Student: A methionine sits on a helix in the middle of this site, right beside a glutamate. The target is a DNA-binding protein from Gammaproteobacteria, and the binder is a nanobody.

The target sequence is: MKSVTIEAKTFAEMLGITEGELIFAIKKTGTFKNKTIPQPHEPHKSNNRFLYSDVMRFIESLKDKENR

The starting nanobody is: QVQLVESGGGVVQPGRSLRLSCAASGSIDDFDTLGWYRQAPGKQRELVASIIVGVGITNYADSVKGRFTISRDNSKNTMYLQMNSLKPEDTAVYYCYALSLTLDDVRRVDTDKYWGQGTQVTVSS

This is the structural model for those sequences.
Amino acid sequence: MKSVTIEAKTFAEMLGITEGELIFAIKKTGTFKNKTIPQPHEPHKSNNRFLYSDVMRFIESLKDKENR
Amino acid sequence: QVQLVESGGGVVQPGRSLRLSCAASGSIDDFDTLGWYRQAPGKQRELVASIIVGVGITNYADSVKGRFTISRDNSKNTMYLQMNSLKPEDTAVYYCYALSLTLDDVRRVDTDKYWGQGTQVTVSS
């Protein structure tokens, strides 16, 4: 079965940032709001697709403002 | 089906404040992201402020950080943009914006985007 995927553009739109800002964050820090951004799905085939499950897990992790 | 209606725009002097409102016909809790965009004459529409629904994380354009605040009141089904210390460069049509996710036939996630009609903000002496 094919996994549900999301493009980097759509991921950025969910975060309320541009795709360029997302790519910059990935390259500079690997983080957004102090949480590690998930790796692309199958980067040898495409570097602009993510698993939807990874993206949703990441977004849910942003709720954890007490991650001290 | 979903309608977004802005209000609160106007003409103000530099340094003054305005509060924009965005009323939604559906529940704003059903969207994935809410926000405000603006478009000045001859320029592309740009993101001003956004909030990720459910997690409550906000983002702001660098040009408005510290001056603008996005908020919402779920009991009134309304989103707000408080704009303080207004500058002539803030002159634009301001649009409220909502985004929801869709799953297409090939198991790809895409977005549906909803825009208000726009409200003019003019900062001029």

How do they meet?

Tutor: That methionine is target M14, and the glutamate is E13. Binder CDR1 and CDR3 meet their helix, CDR3 also runs along target K2 to I6, and CDR2 reaches target L15, K33 and a helix near the C-terminus. Numbering is sequential along each chain, with no antibody scheme. All structures and outcomes here are computed, and none is measured.

Student: What happens with binder L101->N and R108->K, both in CDR3?

Tutor: This mutant is predicted to bind worse. L101 rests against target M14 and Y52, while R108 lies against the similarly charged target R49. The mutant has no reliable placement, so its contacts are unknown. Losing a hydrophobic side chain is a plausible cause, but the two changes cannot be separated.

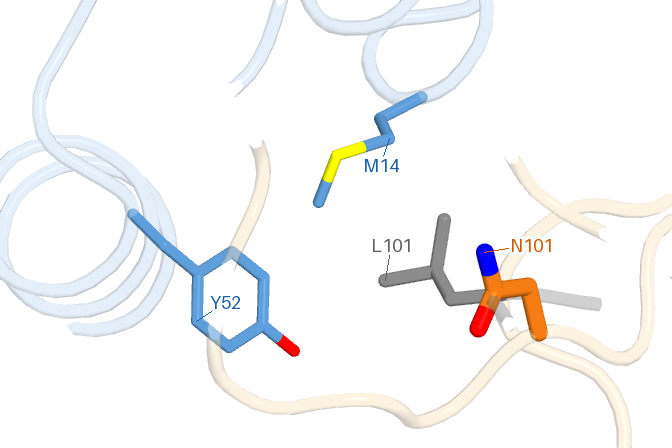
Binder L101->N is overlaid on the earlier pose, with the old side chain gray, the new one orange, and target M14 and Y52 blue. Here and below, any dashes link polar atoms that lie close in one sampled model; the discussion ignores those that don't recur across predictions.

Student: And L101->W alone?

Tutor: The modelled interaction gets much weaker, and no dependable pose emerges. Tryptophan is hydrophobic too, so the space beside target M14 and Y52 may suit leucine's size and shape better than a broad, rigid ring.

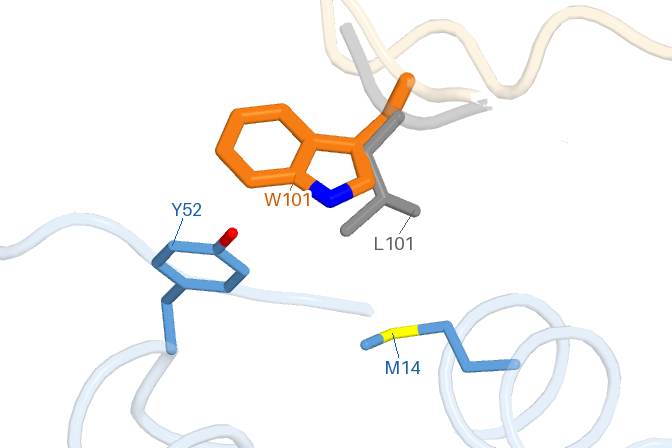
Binder L101->W is overlaid on the earlier pose beside target M14 and Y52.

Student: What about N59->D in CDR2?

Tutor: The predicted effect is strongly negative. N59 only grazes target L15, G16, I17, F32 and K33, and the mutant cannot be placed with confidence. Aspartate is about the same size, which suggests that a negative charge, or the loss of a hydrogen bond donor, is costly here.

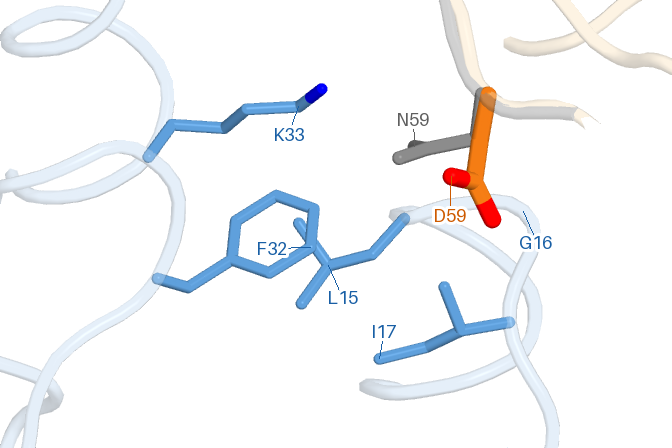
Binder N59->D is overlaid on the earlier pose near target L15, G16, I17, F32 and K33.

Student: Suppose N59->Q comes together with I57->A.

Tutor: That pair is predicted to weaken binding greatly, and its pose is uncertain. Binder I57 lies against target K33 and L62. Alanine probably cannot fill that space, and the longer glutamine may crowd the target loop at G16, but either change could be responsible.

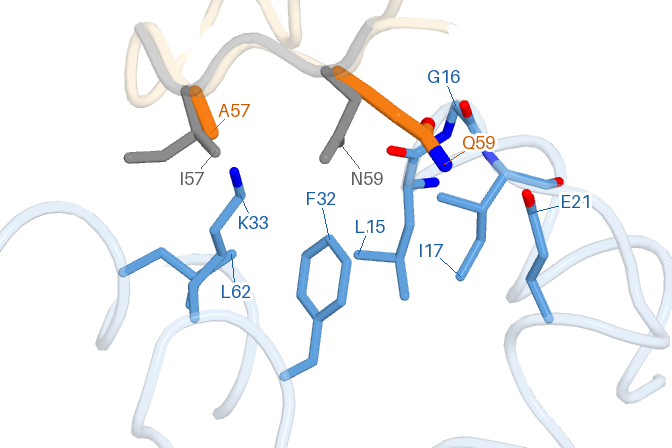
Binder N59->Q and I57->A are overlaid on the earlier pose near target residues including G16, I17, K33 and L62.

Student: How does T111->S in CDR3 fare?

Tutor: It is predicted to be beneficial, and this mutant becomes the current lead. Threonine and serine both hydrogen bond to target E13, so the contacts do not explain the gain. Perhaps the hydroxyl settles more easily without the neighbouring methyl group.

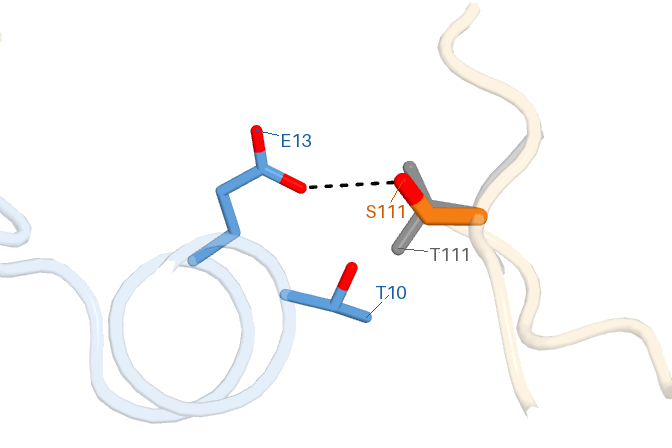
Binder T111->S is shown with target T10 and E13.

Student: With S111 carried forward, what does R108->I do?

Tutor: The modelled interaction gets weaker. The change removes a positive charge near target R49, but isoleucine finds no lasting contact to replace arginine's packing there. Binder R107 loses its backbone hydrogen bond with target T5, and binder L47 and N59 let go of target G16. New contacts from binder S50 to G16 and binder L99 to target M14 apparently do not compensate.

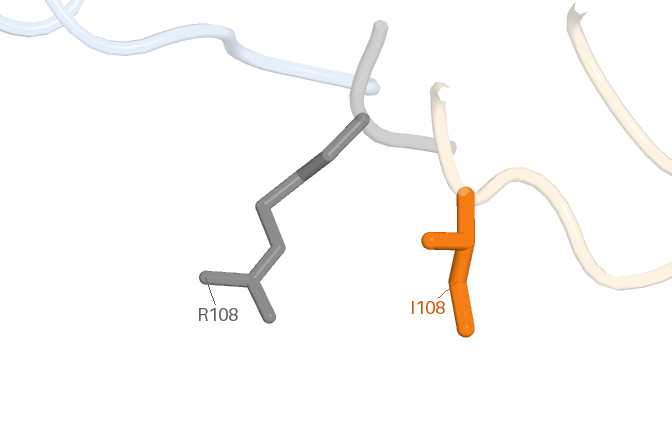
Binder R108->I is shown with the old binder overlaid on the new pose and no target residue close enough to draw.

Student: And if R108->I is paired with L103->E?

Tutor: This mutant is predicted to bind far worse than the current lead, with no trustworthy pose. Binder L103 only brushes target V4, yet the drop exceeds that of R108->I alone. Glutamate therefore seems to add a cost, possibly by bringing charge to a nonpolar surface.

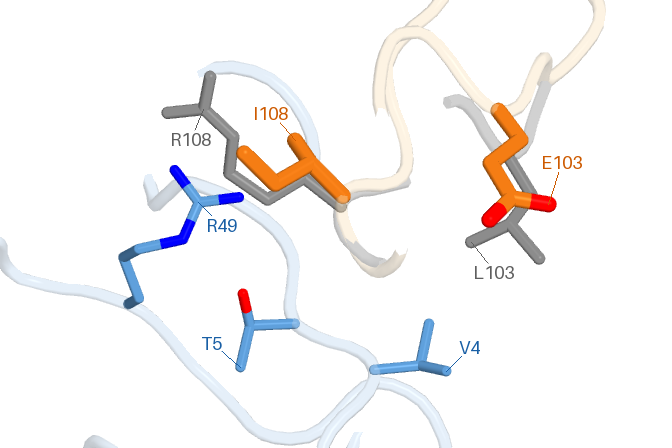
Binder R108->I and L103->E are shown with target V4, T5 and R49.

Student: What comes of D32->N in CDR1?

Tutor: It is predicted to be neutral, so it is not kept. Aspartate has no stable target contact, whereas asparagine leans on target M14. Binder L99 also gains contact with M14, and binder L103 with target V4. Extra contacts do not always improve a prediction.

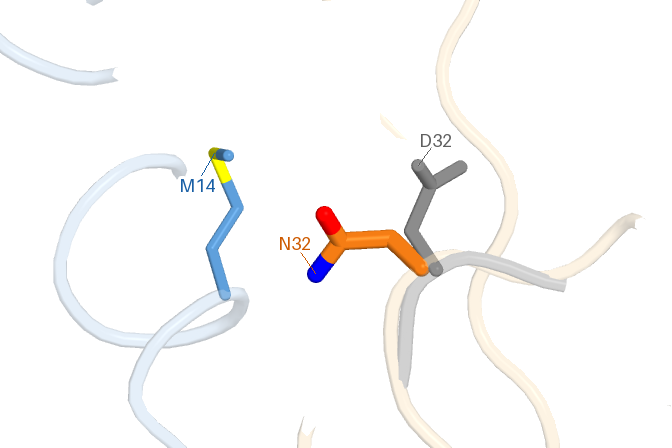
Binder D32->N is shown beside target M14.

Student: What about L99->M in CDR3?

Tutor: The predicted effect is negative. Leucine sits against target E13, and methionine reaches both E13 and M14, so the contacts offer no clear reason. The more flexible methionine may cost more to hold in place.

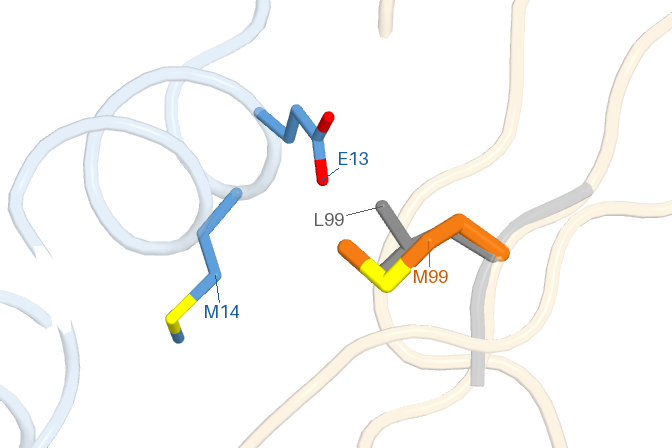
Binder L99->M is shown with target E13 and M14.

Student: Back in CDR2, how does N59->M do?

Tutor: It is predicted to be highly deleterious. In the current lead, N59 hydrogen bonds to the backbone of target G16, which methionine's side chain is ill suited to do, and the mutant has no reliable pose. Together with the aspartate result, this suggests a need for a small, neutral, polar side chain.

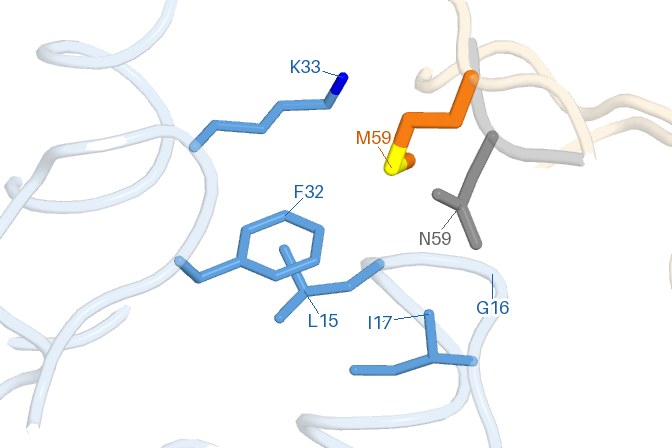
Binder N59->M is shown with target L15, G16, I17, F32 and K33.

Student: And L99->K?

Tutor: The modelled interaction gets far weaker. Leucine's contact with target E13 might suggest room for a salt bridge, but no convincing pose appears with lysine. Partly burying a charge may be too costly, particularly as binder K113 already pairs with E13.

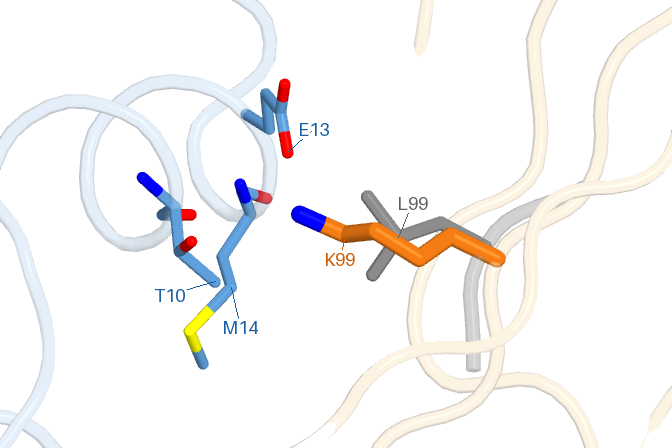
Binder L99->K is overlaid on the earlier pose near target T10, E13 and M14.

Student: What do R107->G and D110->I do together in CDR3?

Tutor: They are predicted to strengthen binding, and both join S111 in the current lead. R107 lies against target K2 and V4 and hydrogen bonds to the backbones of K2 and T5, while glycine merely skims V4. D110 grazes target T10, and isoleucine has no persistent contact.

Elsewhere, binder D32 now meets target M14, binder T33 adds a hydrogen bond to the target E13 backbone, and framework L47 shifts from target G16 to I17. Binder N59 loses its bond to G16, and the charge of binder R108 is no longer close to target R49. The nanobody may be settling more comfortably on the helix, though neither change can take the credit alone.

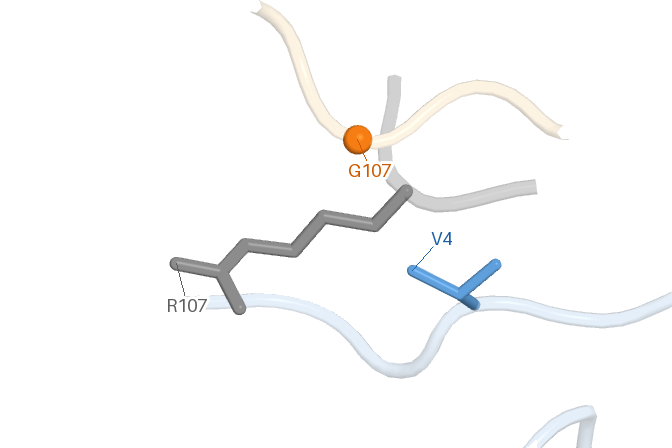
Binder R107->G is shown near target V4, with the old binder overlaid on the new pose.

Student: From there, what about T33->H in CDR1 with S50->H in CDR2?

Tutor: That mutant is predicted to bind much worse, and its placement is unresolved. Binder T33 hydrogen bonds to the backbone of target E13 and M14, and binder S50 tucks against target G16 and bonds to its backbone. Histidine rings probably do not fit so close to the main chain, though the pair hides which matters more.

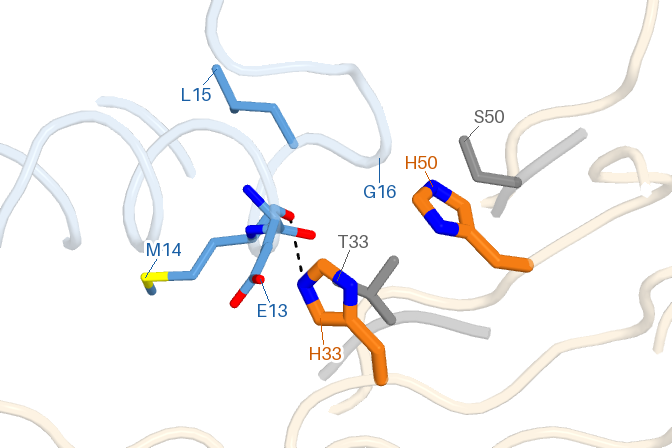
Binder T33->H and S50->H are shown with target E13, M14, L15 and G16.

Student: How about I57->Y with V109->T?

Tutor: The predicted effect is strongly negative, with no dependable pose. Binder I57 now contacts target K33, L62 and R68, while V109 in CDR3 nestles against target I6 and Y52. Tyrosine may be too bulky, threonine may put a hydroxyl in a hydrophobic patch, or both.

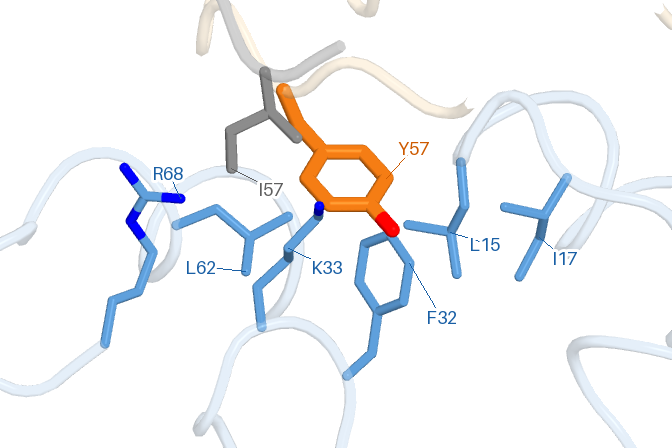
Binder I57->Y is overlaid on the earlier pose near target residues including K33, L62 and R68.

Student: What does L103->E do by itself?

Tutor: It is predicted to weaken binding. In the current lead, leucine rests on target Y52, whereas glutamate only brushes V4 and Y52. Binder D32 also loses target M14, and binder I57 loses target R68. This fits a preference for a nonpolar side chain here, as the earlier pairing with R108->I suggests.

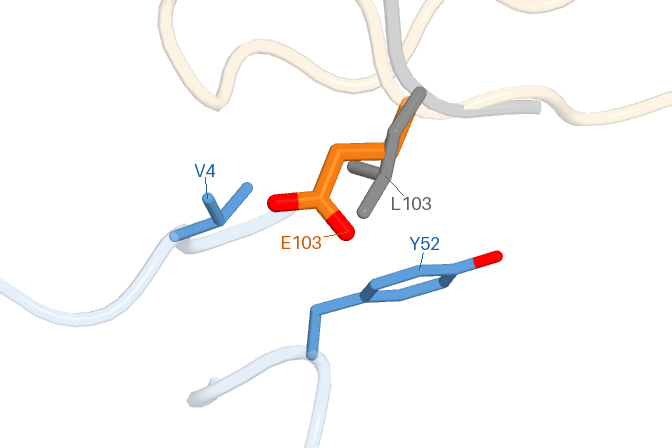
Binder L103->E is shown with target V4 and Y52.

Student: And D32->N combined with V106->N in CDR3?

Tutor: The modelled interaction stays about the same, and neither change is kept. Binder residue 32 touches target M14 either way, and residue 106 goes from no stable contact to grazing target K2. Binder G107 gains a backbone hydrogen bond with target T5, but binder T33 loses its bond to target E13, and binder R108 again nears target R49. These and other shifts may cancel out.

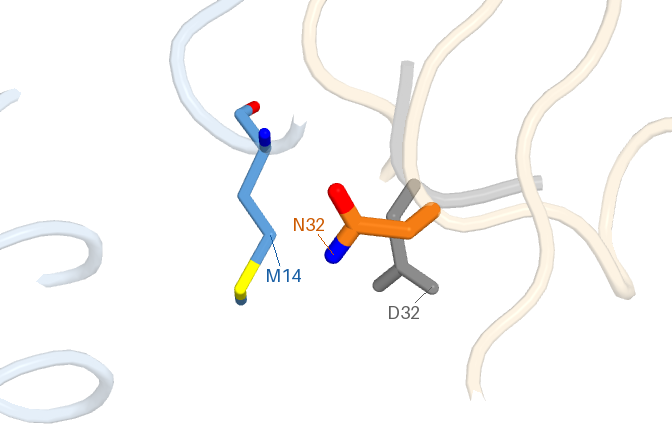
Binder D32->N is shown next to target M14.

Student: What happens with G54->S in CDR2?

Tutor: This mutant is predicted to bind better and becomes the current lead. Glycine lightly touches target K63, and serine lightly touches I59 as well. Meanwhile, binder D32, I57 and L101 lose contact with target M14, L62 and T10, respectively. The contacts do not account for the gain, although serine might steady the loop by limiting backbone freedom.

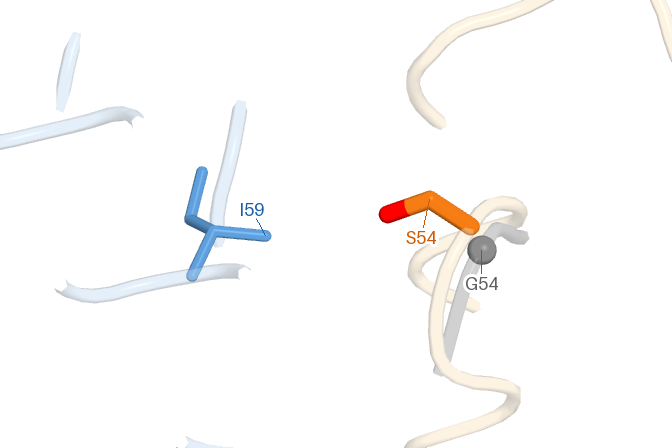
Binder G54->S is shown beside target I59.

Student: Which design is best overall?

Tutor: The one carrying G54->S, R107->G, D110->I and T111->S. It is predicted to bind far better than the start, with moderate confidence in the modelled interface.

Its sequence is: QVQLVESGGGVVQPGRSLRLSCAASGSIDDFDTLGWYRQAPGKQRELVASIIVSVGITNYADSVKGRFTISRDNSKNTMYLQMNSLKPEDTAVYYCYALSLTLDDVGRVISDKYWGQGTQVTVSS

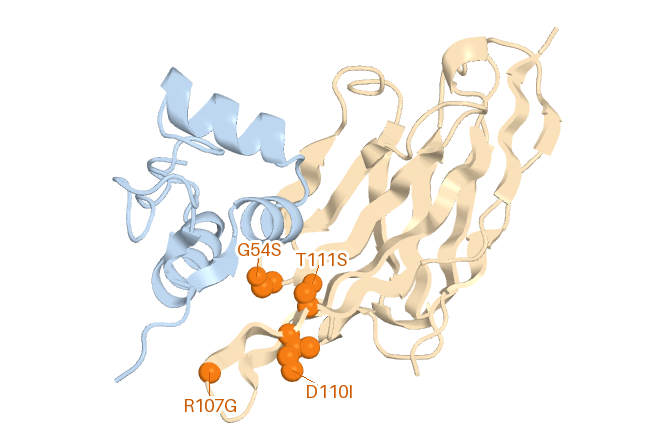
The whole final complex shows the target in pale blue and the binder in pale orange, with side chains that differ from the start as orange spheres.

Student: So what does this target want from a binder?

Tutor: The predictions favor small, neutral, polar side chains facing target E13 to I17. Binder T33 and S50 hydrogen bond to that backbone, and N59 lies against I17. Binder K113 adds a salt bridge to target E13, and the backbone of binder T58 bonds to target K33.

Around these, they favor moderately sized aliphatic side chains: binder L99 and L101 on target M14, binder L103 on target Y52, and binder V109 on target I6 and Y52. Binder L47, I52, V55 and I57 extend the packing, though no mutant isolates their contributions or that of V109.

They disfavor added bulk at binder position 101, methionine at 59 or 99, paired histidines at 33 and 50, isoleucine at 108, and the charges tried at 59, 99 and 103. The predicted gains come from adjusting the surrounding loops, with serine at 54 and 111 and the G107 and I110 pair, while the central side chains stay as they are.